Mutating a minibinder against a YCII-related protein

Our target was the YCII-related domain-containing protein from Pseudomonadota.

This was the target's sequence: MKFYLCKYIPPRADFLASMTGDEREWMRQHGAFLDELLDRGLIVAHGPVMDPGGGYGLSLYRIADDQDIQAITSQDPIVRNGAGHYEHHPMLHLSVHG

And this was the starting binder, 83 residues long: SPPVARIADALEPLLDDSVGRQVLGYAGDLADQLSDEVIAGLRDNLVELLRERGSPDADELARFSVAEARELFREFRRRYIDQ

This is the structural model for those sequences.
Amino acid sequence: MKFYLCKYIPPRADFLASMTGDEREWMRQHGAFLDELLDRGLIVAHGPVMDPGGGYGLSLYRIADDQDIQAITSQDPIVRNGAGHYEHHPMLHLSVHG
Amino acid sequence: SPPVARIADALEPLLDDSVGRQVLGYAGDLADQLSDEVIAGLRDNLVELLRERGSPDADELARFSVAEARELFREFRRRYIDQ
Repeated sequence: MKFYLCKYIPPRADFLASMTGDEREWMRQHGAFLDELLDRGLIVAHGPVMDPGGGYGLSLYRIADDQDIQAITSQDPIVRNGAGHYEHHPMLHLSVHG
Repeated sequence: SPPVARIADALEPLLDDSVGRQVLGYAGDLADQLSDEVIAGLRDNLVELLRERGSPDADELARFSVAEARELFREFRRRYIDQ
């Protein structure tokens, strides 16, 4: 198994205050994408992180050694529509409750 | 204020929506730090989310000044985030 801390970075600092109708729909699809990964067990947690700079989405991956993290996160509908990008940070280990 | 309290309660169902959760969390946590322009944008996004749900409260929220919207976000944080 390998582990990643992934950050979804919005396309601009004021994204939550300036979303278009299309961007709101893509954000909904982004949430559904992460919920599906959670249900499949590819991520163990996800949630938005708040800061004055606009925030980002956190997701913690636990995937098989033969899986490609970039191939997974590139499928996120909000990224596919050109609204933001991912950072991928390899983790040495991920301890979870249970 | 009764209008602020009532609109705060009307926003609570938006926590079931992923976009609503993020907008309300951001607005509530950072209400005192955000510029008037950003507060107005957050208000306007919440108006659109309420309209999508058919809420009669959308038009009332659209009439809030920036100062009223900021107070609303503080009140929402107090009621629904700081629990």

Every structure and every verdict on binding here came from prediction, and none was measured.

We began with p.Tyr26Asn, in the binder's second helix, and it ranked far lower than the starting design. Tyr26 had rested against the target's Leu16, Met50 and Gly54, and with asparagine there, the binder could not be placed reliably. Presumably this short, polar side chain could not reach the largely nonpolar surface that the ring had covered. The starting design remained the current lead.

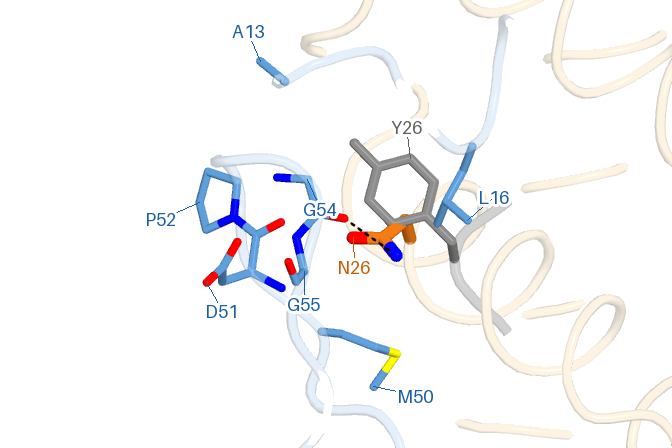
Here is p.Tyr26Asn, with the old side chain in gray, the new one in orange, and target residues including Leu16, Met50 and Gly54 in blue. In every panel, a dashed line is a polar contact in that particular model; the text counts only contacts that most of the models share.

Next came p.Asp17Glu + p.Gln22Asp, which left predicted binding about the same. In the loop before the binder's second helix, Glu17 kept the salt bridge that aspartate had made with target Arg28. Within that helix, Asp22 still touched target Pro48 and added Met27. Elsewhere, binder Asn45 gained target Met19, while binder Val19 lost target Arg24. These exchanges may have balanced out, and neither mutation was kept.

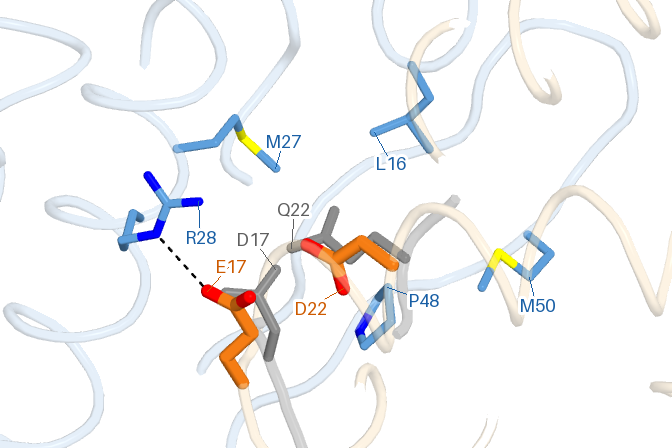
This is p.Asp17Glu + p.Gln22Asp, with target Met27, Arg28 and Pro48.

With p.Ser18Tyr, the modelled interface improved. Serine, at the start of the binder's second helix, had only grazed target Arg28, whereas tyrosine lay against Met27, His30 and Gly31 on a target helix. The ring probably helped by covering surface beyond serine's reach, especially since glycine leaves room for a close approach. Although binder Tyr26 lost touch with target Gly54, this mutant became the current lead.

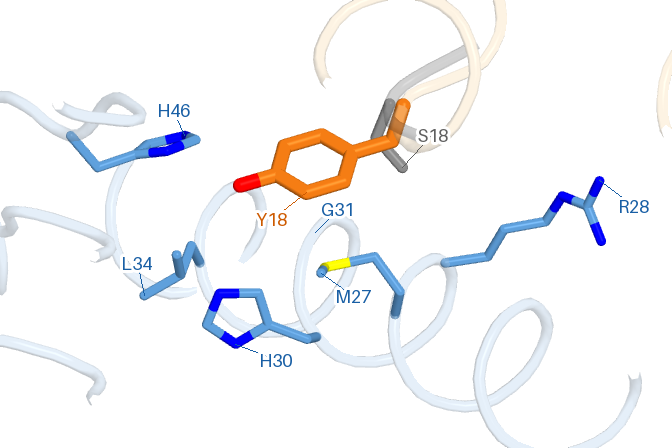
Here p.Ser18Tyr appears beside target Met27, His30 and Gly31.

On that background, p.Asp17Glu + p.Glu48Arg was predicted to weaken binding severely. Binder Asp17 had paired with target Arg28, and Glu48, in the binder's third helix, had leaned on target Arg24. The mutant gave no trustworthy bound arrangement. Since Glu17 had been tolerated earlier, repulsion between the new arginine and the target's arginines seemed the likelier cause, though the pair did not isolate it.

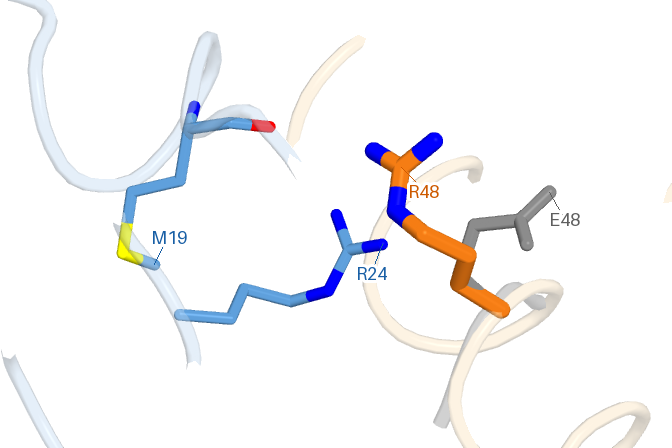
This view shows p.Glu48Arg, with the mutant laid onto the earlier design's pose, near target Met19 and Arg24.

The mutant p.Leu34Tyr ranked far below the current lead. Leucine, in the loop after the binder's second helix, had made only glancing contact with target Pro52. Tyrosine sat against that proline and hydrogen-bonded to its backbone, while binder Leu30 lost its own contact there. Binder Gln22 and Tyr26 also gained target Leu16 and Gly54, respectively, so the contacts did not explain a drop this large.

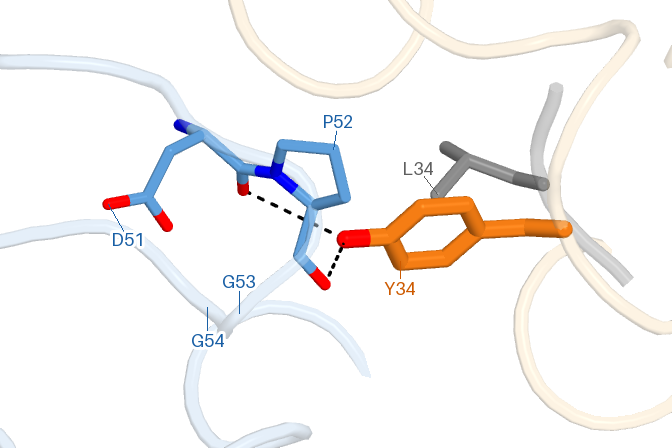
Target Asp51, Pro52, Gly53 and Gly54 are drawn with p.Leu34Tyr.

With p.Tyr26Lys + p.Glu48Tyr, the modelled interface deteriorated. In the current lead, Tyr26 touched target Leu16 and hydrogen-bonded to the backbone of target Asp51. Lysine kept Leu16 but bonded to the target's Gly54 backbone instead. Binder Tyr48 still met target Arg24, yet binder Glu52 lost its salt bridge to that arginine, and binder Leu30 left target Pro52. Either mutation could have been responsible.

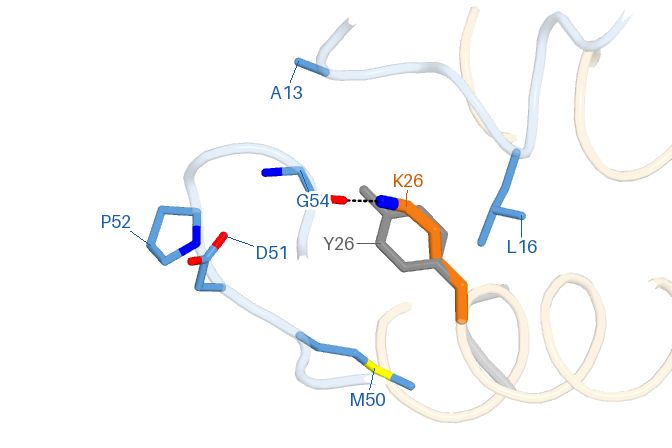
Here is p.Tyr26Lys, with target Leu16, Asp51 and Gly54.

Then p.Gln22Tyr was predicted to diminish binding. Binder Gln22 had touched target Pro48. Tyrosine kept that contact, reached the target's Leu16 and Met27, and hydrogen-bonded to the backbone of its Tyr56. Nearby binder residues gained contacts too, although Leu30 lost target Pro52. The contacts offered no clear reason for the decline, a reminder that a busier interface need not rank higher.

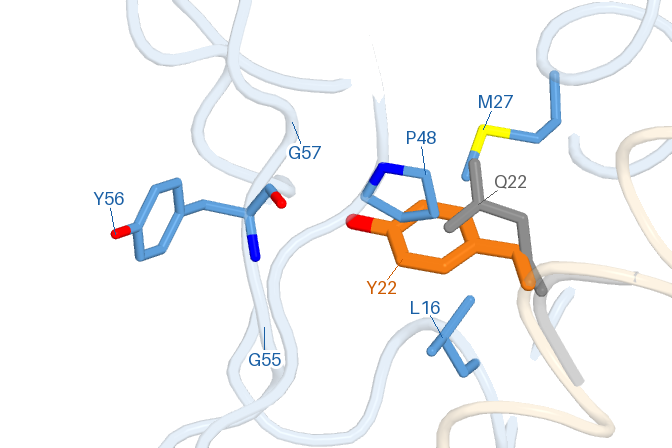
This is p.Gln22Tyr among target Leu16, Met27, Pro48 and Tyr56.

In the binder's third helix, p.Glu52Asp ranked lower. Glutamate had formed salt bridges with target Arg24 and Arg28, while aspartate held only Arg28. The charge was unchanged, so the likely issue was reach: aspartate is a methylene shorter and apparently could not span the arginines. Binder Leu30 again lost target Pro52.

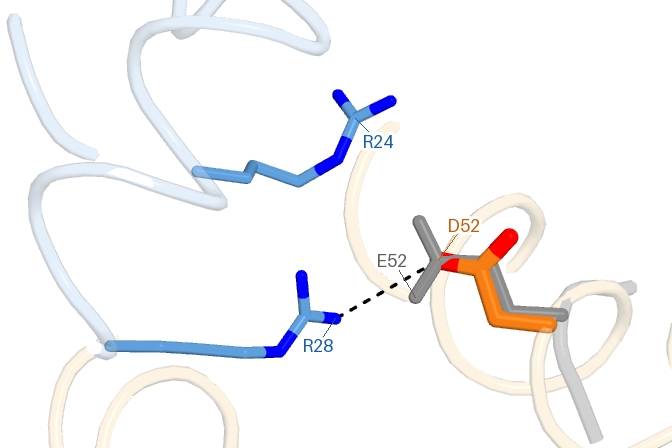
Target Arg24 and Arg28 are shown beside p.Glu52Asp.

One turn back along that helix, p.Glu48Trp was predicted to impair binding. Tryptophan lay against target Arg24, as glutamate had, but binder Glu52 lost its salt bridge to that arginine, just as in the mutant carrying Tyr48. A bulky, neutral ring in place of an acid may have disturbed the charge pairing next door.

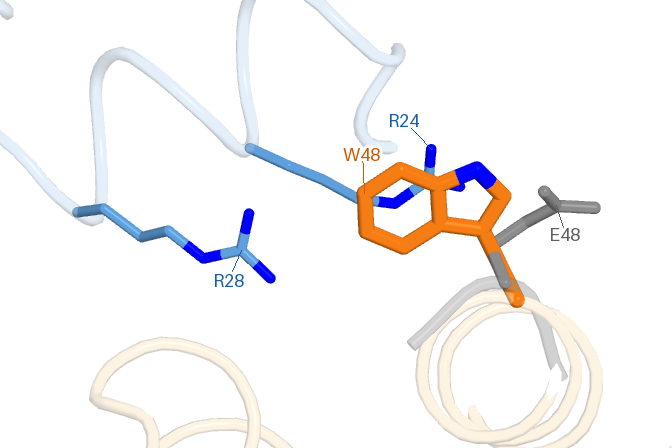
Here p.Glu48Trp is drawn with target Arg24 and Arg28.

The modelled interface deteriorated sharply with p.Asp17Tyr. The binder's loop gave up its salt bridge to target Arg28, and tyrosine found no lasting partner in return. The losses spread, as binder Glu52 also let go of Arg28 and binder Val19 left target Arg24. This suggested that an acid at position 17 helped organize the whole charged patch.

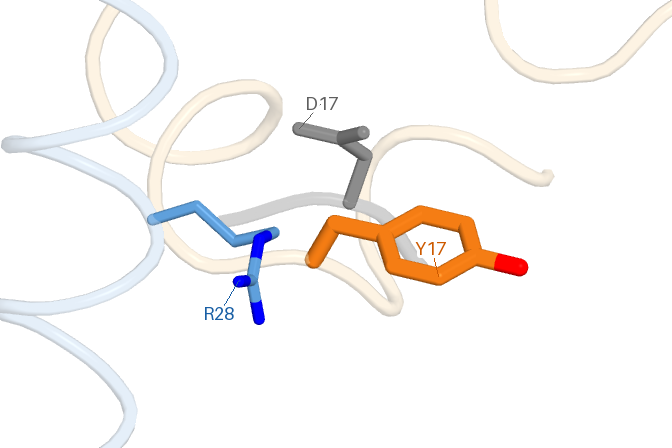
This view shows p.Asp17Tyr and target Arg28.

The double mutant p.Tyr26Gln + p.Leu30Phe was predicted to strengthen binding. Both positions lay on the binder's second helix. Gln26 preserved tyrosine's contact with target Leu16 and its hydrogen bond to the Asp51 backbone, and added Met50. Where Leu30 had touched only target Pro52, Phe30 spread along the target loop over Met50, Asp51 and Pro52. Binder Gln33 and Leu34 also settled against that proline.

Glutamine may have had the reach that asparagine lacked, while phenylalanine offered a broader face, but the credit could not be divided. Both mutations joined Tyr18 in the current lead.

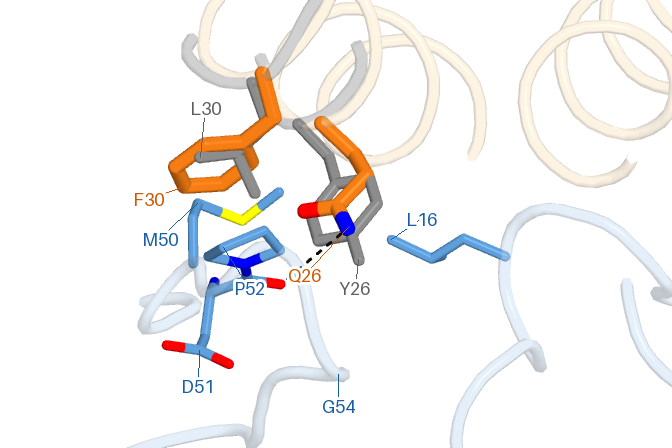
Here is p.Tyr26Gln + p.Leu30Phe, with target Leu16, Met50, Asp51 and Pro52.

Against that design, p.Val19Glu + p.Gln26Met ranked much lower. In the binder's second helix, Glu19 kept valine's contacts with target Met19, Arg24 and Met27 and added a salt bridge to Arg24, but binder Asp17 lost its bridge to target Arg28. Binder Met26 lay along the target loop without the hydrogen bond to Asp51. The cost may have come from placing a charge between methionines, from the lost polar links, or from both.

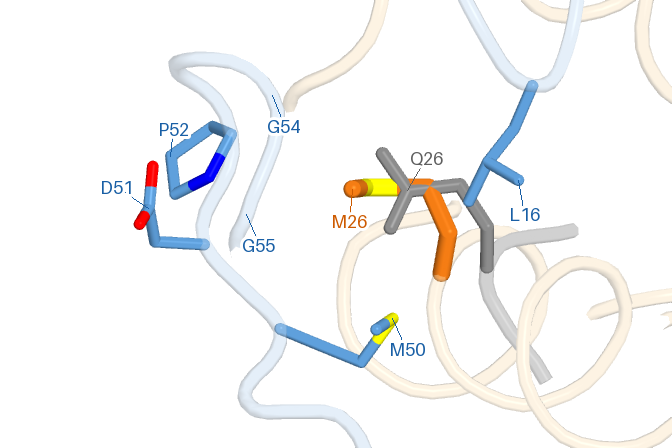
Target Leu16, Met50, Asp51 and Gly54 appear with p.Gln26Met.

Next, p.Val19Trp + p.Asn45Phe was predicted to diminish binding greatly. Binder Val19 had nestled among target Met19, Arg24 and Met27. Asn45, in the binder's third helix, had hydrogen-bonded to target Arg24 and the backbone of Leu16 and Ala17. With large rings at both sites, no convincing complex emerged. Crowding was a plausible cause, though it could not be pinned on either mutation.

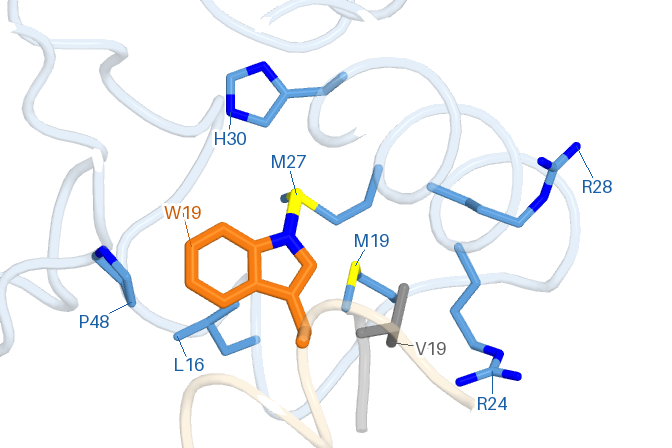
This is p.Val19Trp, with target Met19, Arg24 and Met27.

The mutant p.Phe30Tyr + p.Asn45Val ranked about level with the current lead. Binder Tyr30 covered the same target loop as phenylalanine and added a hydrogen bond to the Met50 backbone. Binder Val45 gave up asparagine's hydrogen bonds and simply touched target Ala17. A gain may have offset a loss, or both changes may have mattered little. Neither was carried forward.

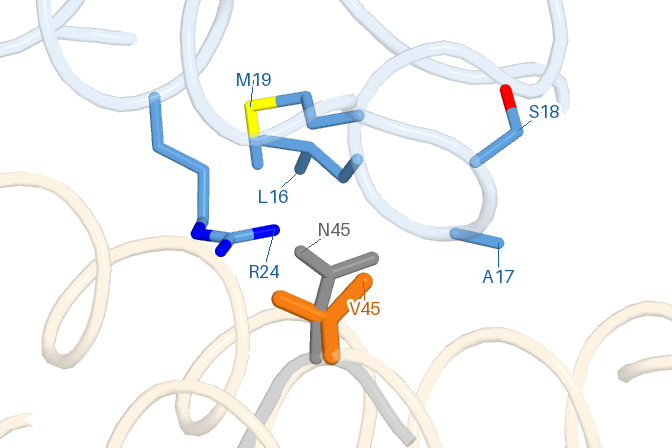
Here p.Asn45Val is shown near target Leu16, Ala17 and Arg24.

Then came p.Gln22Trp, which was predicted to boost binding. In the current lead, Gln22 touched target Leu16 and Pro48. Tryptophan kept these and extended to the target's Met27 and Met50, as well as Tyr8, Tyr56 and Gly57 on its strands. Filling this largely hydrophobic site apparently outweighed losses elsewhere, such as binder Gln33 and Leu34 leaving target Pro52.

You will recall that tyrosine here had ranked lower. The larger indole may have fitted better, but binder positions 26 and 30 had also changed since then. Trp22 was taken into the current lead.

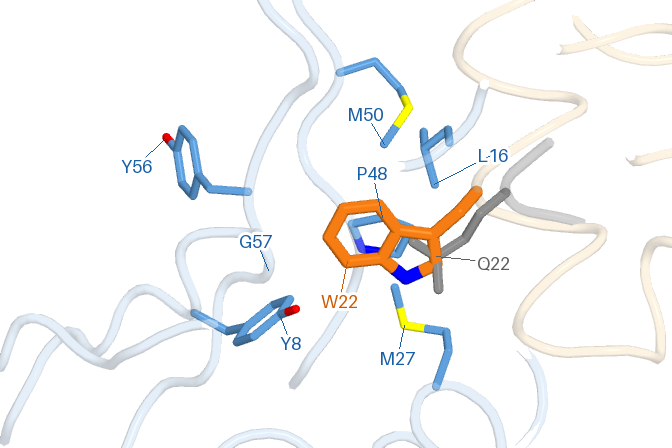
This view shows p.Gln22Trp among target Tyr8, Leu16, Met27, Pro48, Met50 and Tyr56.

Repeated on this background, p.Asp17Tyr ranked far lower. It removed the binder acid that paired with target Arg28, and this time the prediction could not settle on a docked position. The broad contact made by binder Trp22 seemed unable to make up for that missing charge.

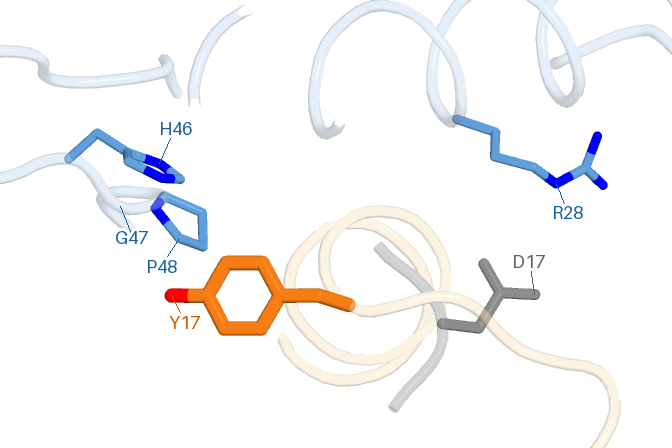
Here is p.Asp17Tyr, with target Arg28, His46, Gly47 and Pro48.

With p.Phe30Ala, binding was predicted to weaken. The binder's phenylalanine had covered target Met50, Asp51 and Pro52, whereas alanine made no consistent contact. Binder Gln26 also lost its hydrogen bond to the target's Asp51 backbone. This single change suggested that the ring both covered the loop and steadied its neighbour's bond.

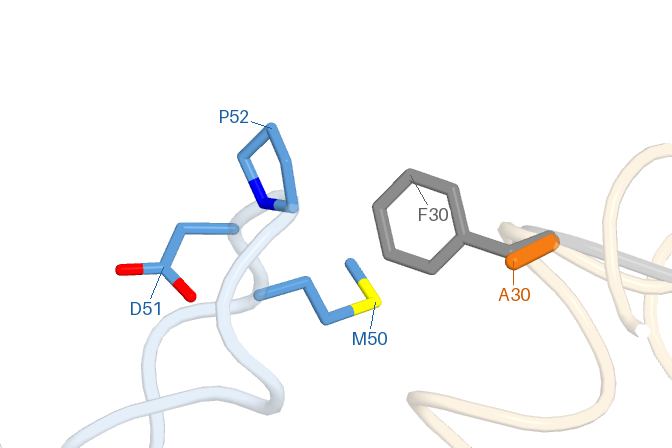
Target Met50, Asp51 and Pro52 are drawn beside p.Phe30Ala.

When p.Glu48Trp was made in the current lead, the modelled interface deteriorated badly. Glutamate had touched target Arg24, and tryptophan reached Arg28 as well, yet binder Glu52 once more lost its salt bridge to Arg24. Binder Val19 and Val23 also came away from target Met19 and Leu16, respectively, which might explain why the penalty was larger than before.

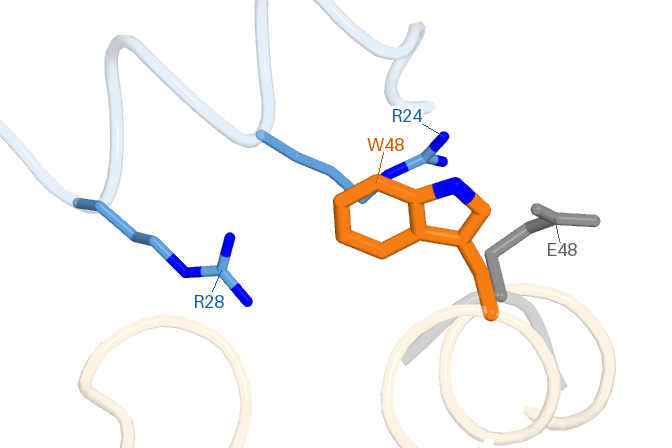
This is p.Glu48Trp alongside target Arg24 and Arg28.

The mutation p.Gly41Trp was predicted to impair binding severely. Glycine, in the binder's third helix, had just brushed target Leu16 and Ala17, and with tryptophan there was no dependable model of the complex. The helix probably passed too close to the target to leave room for so large a side chain.

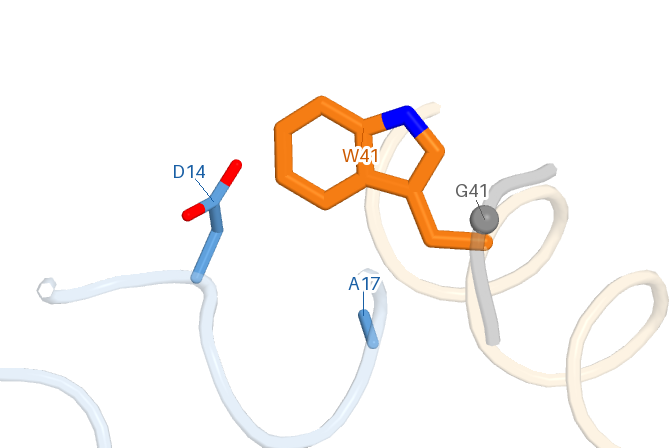
Here p.Gly41Trp appears with target Asp14 and Ala17.

So the best design overall carried p.Ser18Tyr + p.Gln22Trp + p.Tyr26Gln + p.Leu30Phe. It ranked far higher than the starting design, and its interface was predicted with confidence.

This was its sequence: SPPVARIADALEPLLDDYVGRWVLGQAGDFADQLSDEVIAGLRDNLVELLRERGSPDADELARFSVAEARELFREFRRRYIDQ

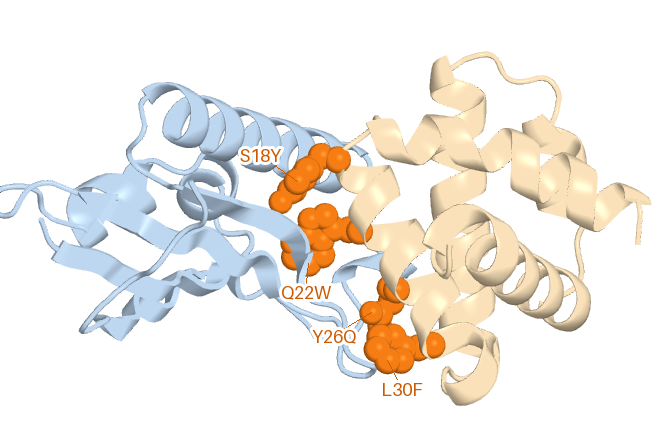
The whole final complex is shown with the target in pale blue, the binder in pale orange, and the side chains that differ from the start as orange spheres.

What, then, did this target want from a binder? The predictions favored aromatic rings at particular places along the binder's second helix: Tyr18 over target Met27, His30 and Gly31, Trp22 in the hydrophobic site around target Leu16, Met27 and Pro48, and Phe30, or perhaps tyrosine, on the target loop from Met50 to Pro52. Between them sat the binder's compact, nonpolar Val19 and Val23, while position 26 suited a side chain able to hydrogen-bond to the target's Asp51 backbone, as glutamine and tyrosine did.

Around target Arg24 and Arg28, the predictions favored acids on the binder: Asp17, Glu48, and the full length of glutamate at position 52. Binder Leu42 and Asn45 held the region around target Leu16, although valine at 45 was tolerated alongside Tyr30.

The binder changes they argued against were rings in place of the acids at 17 and 48, tryptophan at 41, tyrosine at 22 or 34, and short side chains at 26, 30 or 52. Charge or bulk at 19 also looked unfavorable, though it was tested only in double mutants. Extra contact alone was not enough, and the mutants that ranked higher added it while leaving the salt bridges intact.